Nanobody mutations against holo-[acyl-carrier-protein] synthase

The target is holo-[acyl-carrier-protein] synthase from Atribacterota: MKQGILVGVDIVEIERVEKAVERFGDRFLNRLFLEEELSFYRSPGRRREGIAALFCGKEAVKKLFLSKNFLLPWRQVKIEHTSGGKPEVKLSPLVPAFFEEIDISISHSHQFAIAVAIGVEKEGVNNGTG

The starting nanobody, numbered sequentially along its chain, is: EVQLQASGGGFVQPGGSLRLSCAASGSTSGVVYIGWFRQAPGKEREFVSAIRIRGKPESYYADSVKGRFTISRDNSKNTVYLQMNSLRAEDTATYYCAPDRSSSSFEDLDYWGQGTQVTVSS

All structures and binding outcomes described here are computed predictions, and none has been measured.

1. What does Ser29Leu + Ser105Asn do to the starting nanobody? In CDR1, Ser29 rests against target Phe24 and makes a backbone hydrogen bond to target Arg31, while Ser105 in CDR3 has no stable contact. The variant ranks about level with the start, which remains the parent. Leu29 lies against target Phe24, Arg27 and Phe28, and Asn105 grazes target Arg75. The added packing may just offset the lost hydrogen bond.

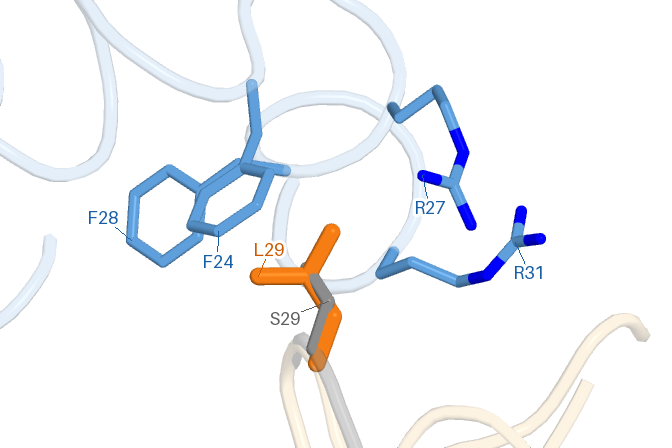
Ser29Leu, with the old side chain in gray, the new one in orange, and target Phe24, Arg27, Phe28 and Arg31 in blue. Dashes in these pictures mark polar contacts in a single prediction; the text follows the consensus of the predictions, so the two can differ.

2. How does Arg52Ile + Ser102Ala fare? Arg52 in CDR2 forms salt bridges with target Asp10 and Glu59, and Ser102 in CDR3 only brushes the target. The variant ranks far lower, with no reliable binding pose. Isoleucine offers those acidic residues no polar partner, a plausible cause, though the mutations are not tested separately.

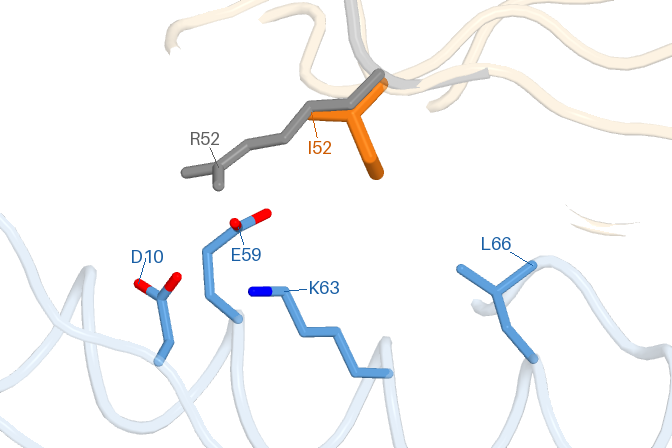
Arg52Ile beside target Asp10, Glu59 and Lys63.

3. What comes of Gly30Phe + Val32Leu + Asp100Glu? Gly30 skims the target, and Val32 sits against target Phe55 and Trp74. Asp100 in CDR3 forms a salt bridge with target Lys62 and hydrogen-bonds to target Trp74. By the score, the variant is far inferior, and it cannot be placed with confidence. Every mutation adds bulk, so crowding around target Trp74 is possible.

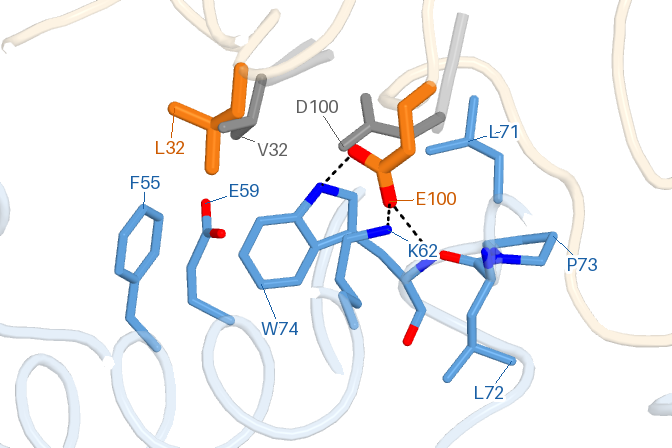
Asp100Glu and Val32Leu near target Phe55, Lys62 and Trp74.

4. Where does Ser29Asp + Ser104Pro rank? Ser29 contacts target Phe24 and Arg31, while Ser104 in CDR3 lightly touches target Arg75 and Gln76. The pair ranks far lower than the parent. No dependable pose emerges, so contacts cannot explain the drop, although proline might restrict the shape of CDR3.

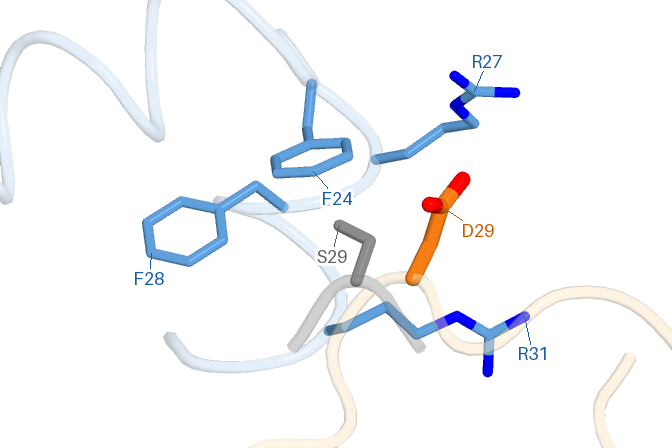
Ser29Asp with target Phe24, Arg27 and Arg31.

5. What happens with Ser27Ala + Gly55Ile? Ser27 in CDR1 hydrogen-bonds to target Arg31, and Gly55 in CDR2 just reaches target Arg16. This variant ranks higher and becomes the parent. In a shifted pose, Ile55 nestles among target Val12, Arg16, Val17 and Phe55, with a backbone hydrogen bond to that arginine, while Ala27 gives up the serine's bond. Filling a largely hydrophobic patch is the likelier source of the gain, but neither mutation is isolated here.

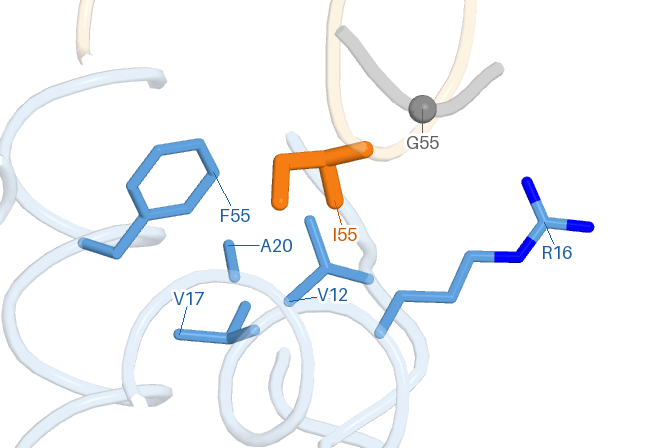
Gly55Ile with target Val12, Arg16, Val17 and Phe55.

6. How does Ile55Trp + Pro57Tyr + Ser102Asp compare? Ile55 occupies that patch, Pro57 has no lasting contact, and Ser102 now leans on target Arg31. The variant is inferior by the score. Trp55 meets target Arg16, Ala20, Phe28 and Phe55 but leaves Val12 and Val17. Binder Tyr57 finds no partner, and Asp102 only grazes target Arg75. A broad ring may suit the patch less well than a branched aliphatic chain.

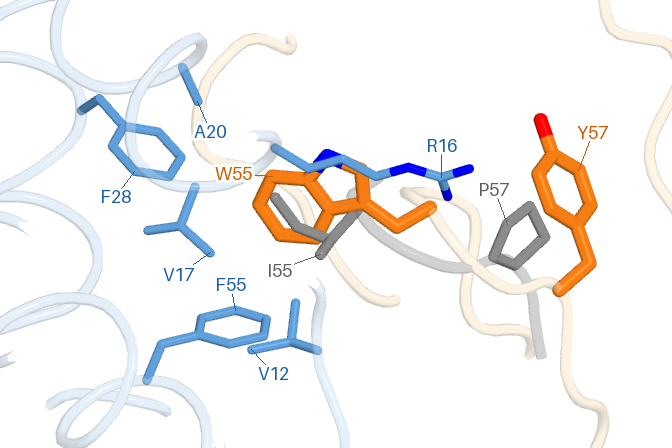
Ile55Trp and Pro57Tyr with target Val12, Arg16, Ala20 and Phe55.

7. What follows from Val31Glu + Ile55Tyr + Asp100Tyr? Val31 in CDR1 brushes target Arg31, Ile55 fills the hydrophobic patch, and Asp100 bonds to target Lys62 and Trp74. The result ranks far lower and has no trustworthy pose. Tyrosine cannot keep the salt bridge to target Lys62, which may matter, though the other mutations could contribute.

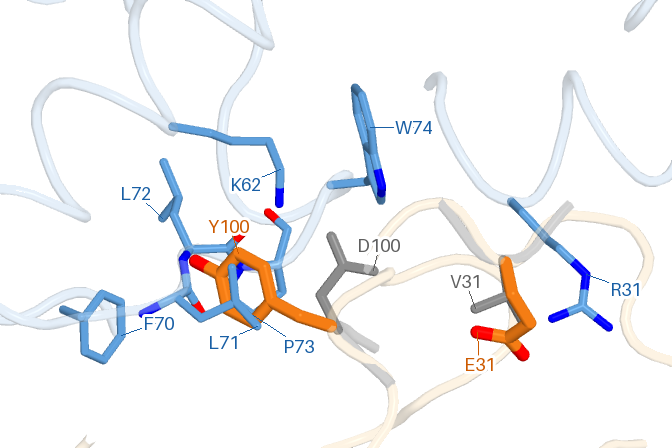
Asp100Tyr and Val31Glu near target Arg31, Lys62 and Trp74.

8. What is the effect of Tyr33Ile + Glu58Tyr? Tyr33 in CDR1 hydrogen-bonds to target Glu59 and lies against target Lys62, Leu71 and Trp74. Glu58 in CDR2 forms a salt bridge with target Lys63. The variant ranks lower. Ile33 retains only target Trp74, and Tyr58 touches target Lys63 without pairing its charge. The lost polar interactions may be responsible, but the cost cannot be assigned to either position.

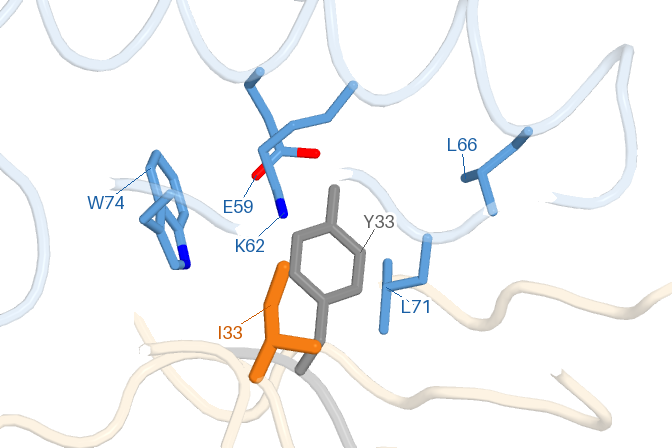
Tyr33Ile beside target Glu59, Lys62, Leu71 and Trp74.

9. How does Arg54Trp + Lys56Tyr + Asp100Leu perform? In CDR2, Arg54 rests on target Phe24 and Lys56 skims target Ile11 and Arg16, while Asp100 bonds to target Lys62 and Trp74. This combination is far inferior by the score. Trp54 moves to target Ala20 and Phe28, and Tyr56 stays peripheral. Leu100 fits against target Lys62, Leu71, Pro73 and Trp74 without the salt bridge or hydrogen bond, suggesting that packing is a poor substitute there.

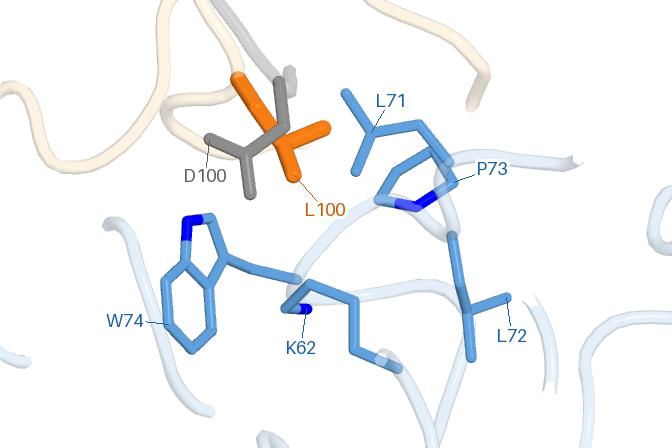
Asp100Leu with target Lys62, Leu71, Pro73 and Trp74.

10. What about Arg54Asp + Lys56Arg? Arg54 touches target Phe24, and Lys56 has only glancing contacts. The variant ranks far lower. Asp54 still meets target Phe24, and Arg56 gains a salt bridge to target Asp10 but approaches the like charge of target Lys63. Binder Ile55 also slips off target Val12. Reversing the charge at position 54 may unsettle CDR2, though the contacts hardly explain so large a drop.

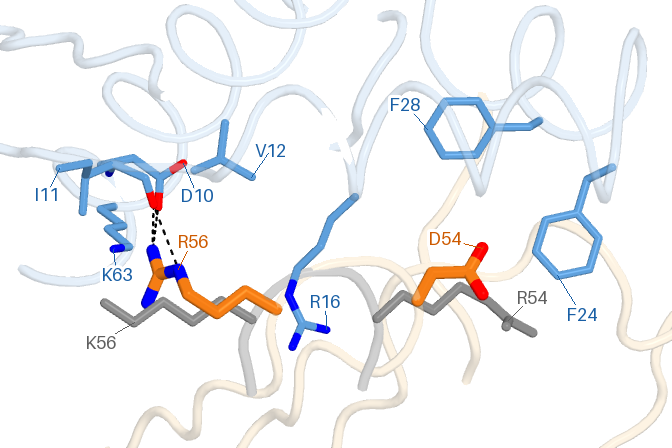
Lys56Arg and Arg54Asp near target Asp10, Phe24 and Lys63.

11. Where does Ala27Ser + Lys56Arg + Ser104Pro stand? Ala27, Lys56 and Ser104 each touch the target only lightly, near its Arg27, Ile11 and Gln76 respectively. By the score, the variant is inferior. Arg56 pairs with target Asp10 and hydrogen-bonds to the backbone of target Ile11, Pro104 meets target Gln76, and Ser27 adds little. These gains may be outweighed by repulsion from target Lys63, a stiffer CDR3, or the loss of binder Ser29's hydrogen bond to target Arg27.

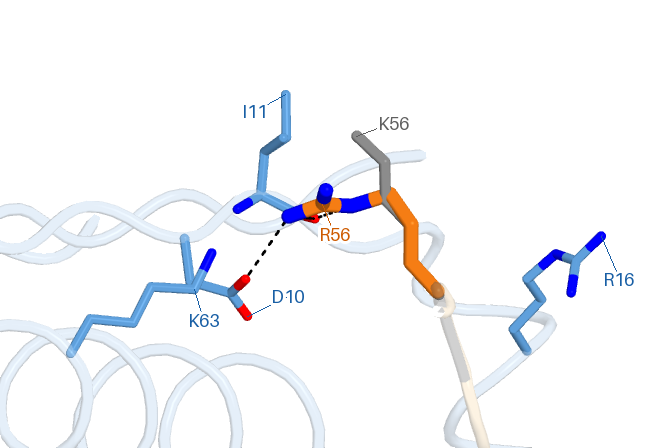
Lys56Arg with target Asp10, Ile11 and Lys63.

12. What does Tyr33Asp + Ser102Thr change? Tyr33 spans target Glu59, Lys62, Leu71 and Trp74, and Ser102 contacts target Arg31. The pair ranks far lower. Asp33 forms a salt bridge with target Lys62 and a hydrogen bond with target Trp74, and Thr102 meets target Arg75. However, the pose shifts, parting binder Arg52 from target Asp10 and binder Val32 from target Trp74. The new bonds seem to come at the expense of the wider fit.

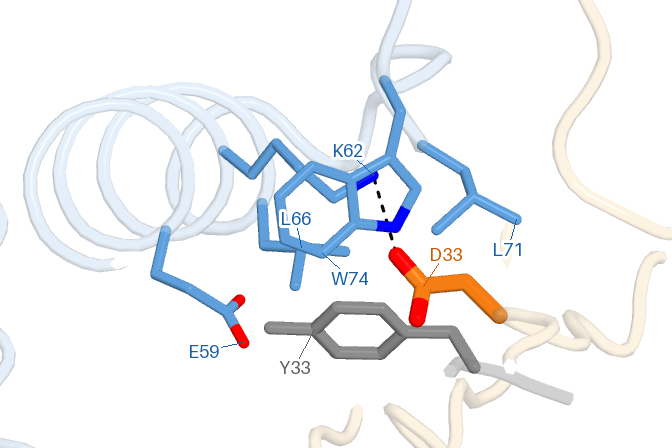
Tyr33Asp beside target Glu59, Lys62 and Trp74.

13. How does Arg52Gln + Ile55Tyr turn out? Arg52 pairs with target Asp10 and Glu59, and Ile55 sits in the hydrophobic patch. The variant ranks lower than the parent. Gln52 makes just a hydrogen bond to target Glu59, while Tyr55 trades target Val12 and Val17 for Ala20. Tryptophan left the same valines, so a poorer fit at position 55 may share the blame with reduced contact at 52.

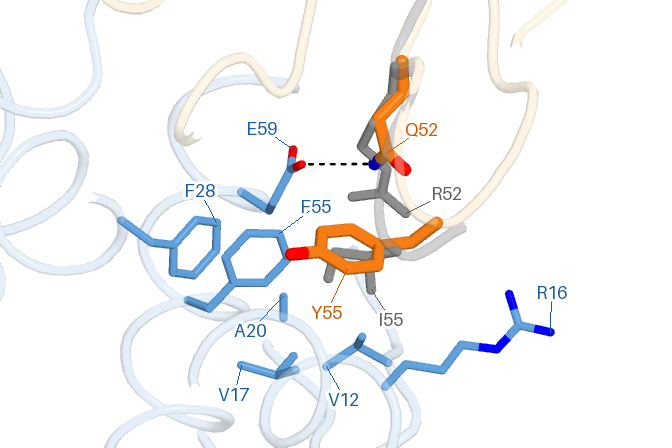
Ile55Tyr and Arg52Gln with target Val12, Arg16, Phe55 and Glu59.

14. What results from Arg52Tyr + Arg101Asp + Ser104Tyr? Arg52 pairs with target Asp10 and Glu59 but lies near the positive target Lys63. In CDR3, Arg101 shares a backbone hydrogen bond with target Trp74, and Ser104 grazes target Gln76. Superior by the score, this variant becomes the parent. Tyr52 both presses against and hydrogen-bonds to target Glu59, Tyr104 rests on target Pro73, and Asp101 lightly touches target Arg31. Aromatic packing and less positive charge facing basic target residues may both help.

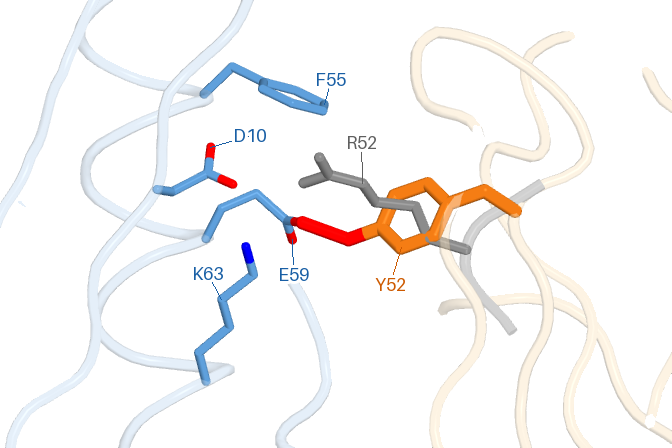
Arg52Tyr near target Asp10, Phe55, Glu59 and Lys63.

15. How does Lys56Ile + Ser105Leu + Phe106Tyr rank? In this parent, Lys56 forms salt bridges with target Asp10 and Glu59, while Ser105 and Phe106 have no stable contacts. The variant ranks far lower. Ile56 loses those bridges, Leu105 gains packing around target Phe70 and Pro73, and Tyr106 remains unengaged. With binder Arg52 gone, Lys56 probably matters as the positive partner for the target's acidic pair.

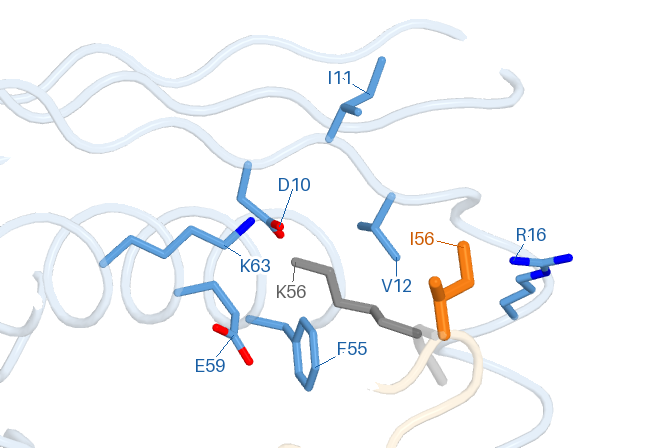
Lys56Ile with target Asp10, Arg16 and Glu59.

16. What happens with Ser29Asp + Tyr33Ile + Ser102Gly? Ser29 hydrogen-bonds to target Arg27, Tyr33 contacts target Lys62, Leu71 and Trp74, and Ser102 has no steady partner. The variant ranks higher and is carried forward as the parent. Asp29 forms a salt bridge with target Arg27, lies against target Phe24 and makes a backbone hydrogen bond to target Arg31. Ile33 keeps target Trp74, and Gly102 skims the surface. The new charge pair may drive the gain, but Ser29Asp and Tyr33Ile each appeared in lower-ranking variants, so context seems to matter.

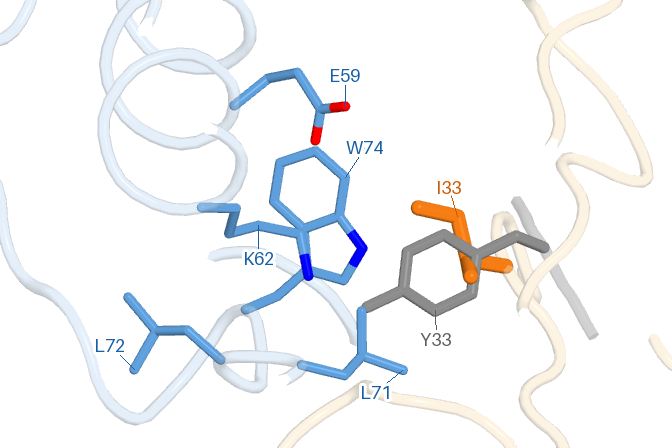
Tyr33Ile with target Glu59, Lys62, Leu71 and Trp74.

17. What comes of Gly30Trp + Asp101Gln + Tyr104Val? Gly30 brushes the target around its Phe28, Asp101 now forms a salt bridge with target Arg31, and Tyr104 covers target Pro73. The variant proves far inferior by the score. Trp30 presses on target Arg27 and Arg31, Gln101 exchanges the salt bridge for a hydrogen bond to the target backbone, and Val104 loses contact. Binder Asp29 and Val31 also shed contacts, perhaps displaced by the tryptophan.

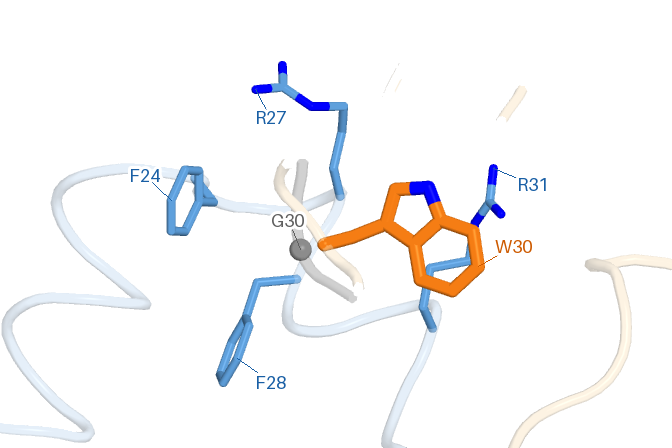
Gly30Trp beside target Phe24, Arg27, Phe28 and Arg31.

18. How does Gly35Pro + Lys56Gln + Asp101Glu fare? Gly35 in CDR1 grazes target Leu71, Lys56 bonds to target Asp10 and the backbone of target Ile11, and Asp101 pairs with target Arg31. The variant ranks far lower, and no convincing pose is found. Proline may distort the nanobody's strand, and glutamine removes a positive charge, but their effects cannot be separated.

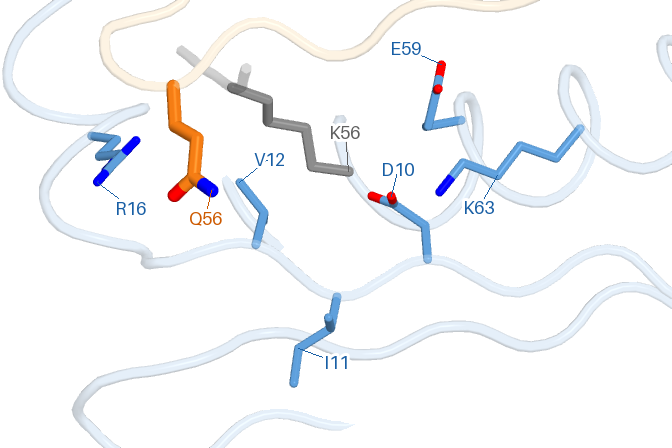
Lys56Gln with target Asp10, Ile11, Val12 and Lys63.

The best design is variant 16, which ranks far higher than the start and has a confidently predicted interface. It carries Ser27Ala + Ser29Asp + Tyr33Ile + Arg52Tyr + Gly55Ile + Arg101Asp + Ser102Gly + Ser104Tyr.

Its sequence is: EVQLQASGGGFVQPGGSLRLSCAASGATDGVVIIGWFRQAPGKEREFVSAIYIRIKPESYYADSVKGRFTISRDNSKNTVYLQMNSLRAEDTATYYCAPDDGSYSFEDLDYWGQGTQVTVSS

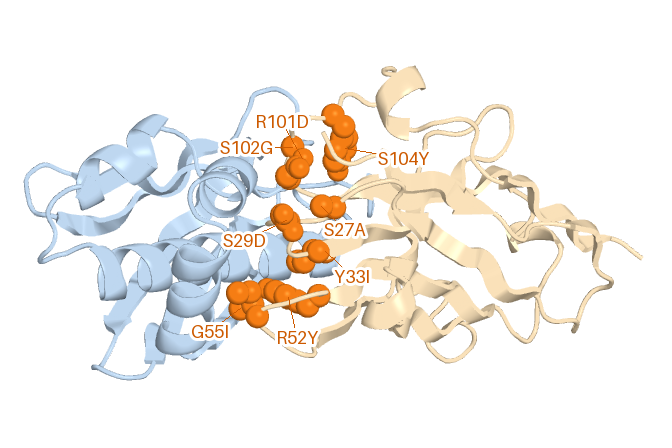
The final complex, with the target in pale blue, the binder in pale orange and side chains that differ from the start as orange spheres.

What does this target want from a binder? Because the mutations come in groups, each preference is an inference. The predictions favor matched charges: binder Asp29, Asp100 and Asp101 face target Arg27, Lys62 and Arg31 respectively, binder Glu58 faces target Lys63, and binder Lys56 faces target Asp10. They also favor branched hydrophobic side chains, with Ile55 against target Val17 and Phe55, Val32 against target Phe28 and Leu32, and Ile33 against target Trp74, where tyrosine also serves. Binder Tyr52 offers target Glu59 both packing and a hydrogen bond, binder Tyr104 covers target Pro73, and framework Phe37, Phe47 and Tyr60 cover the target's Leu66 and Leu71.

The predictions argue against replacing binder Asp100 or Lys56, putting large rings at positions 30 or 55, placing acids at 33 or 54, or introducing proline at 35 or 104. They tend to reward new contacts that leave the central charge pairs and the snug hydrophobic fit in place.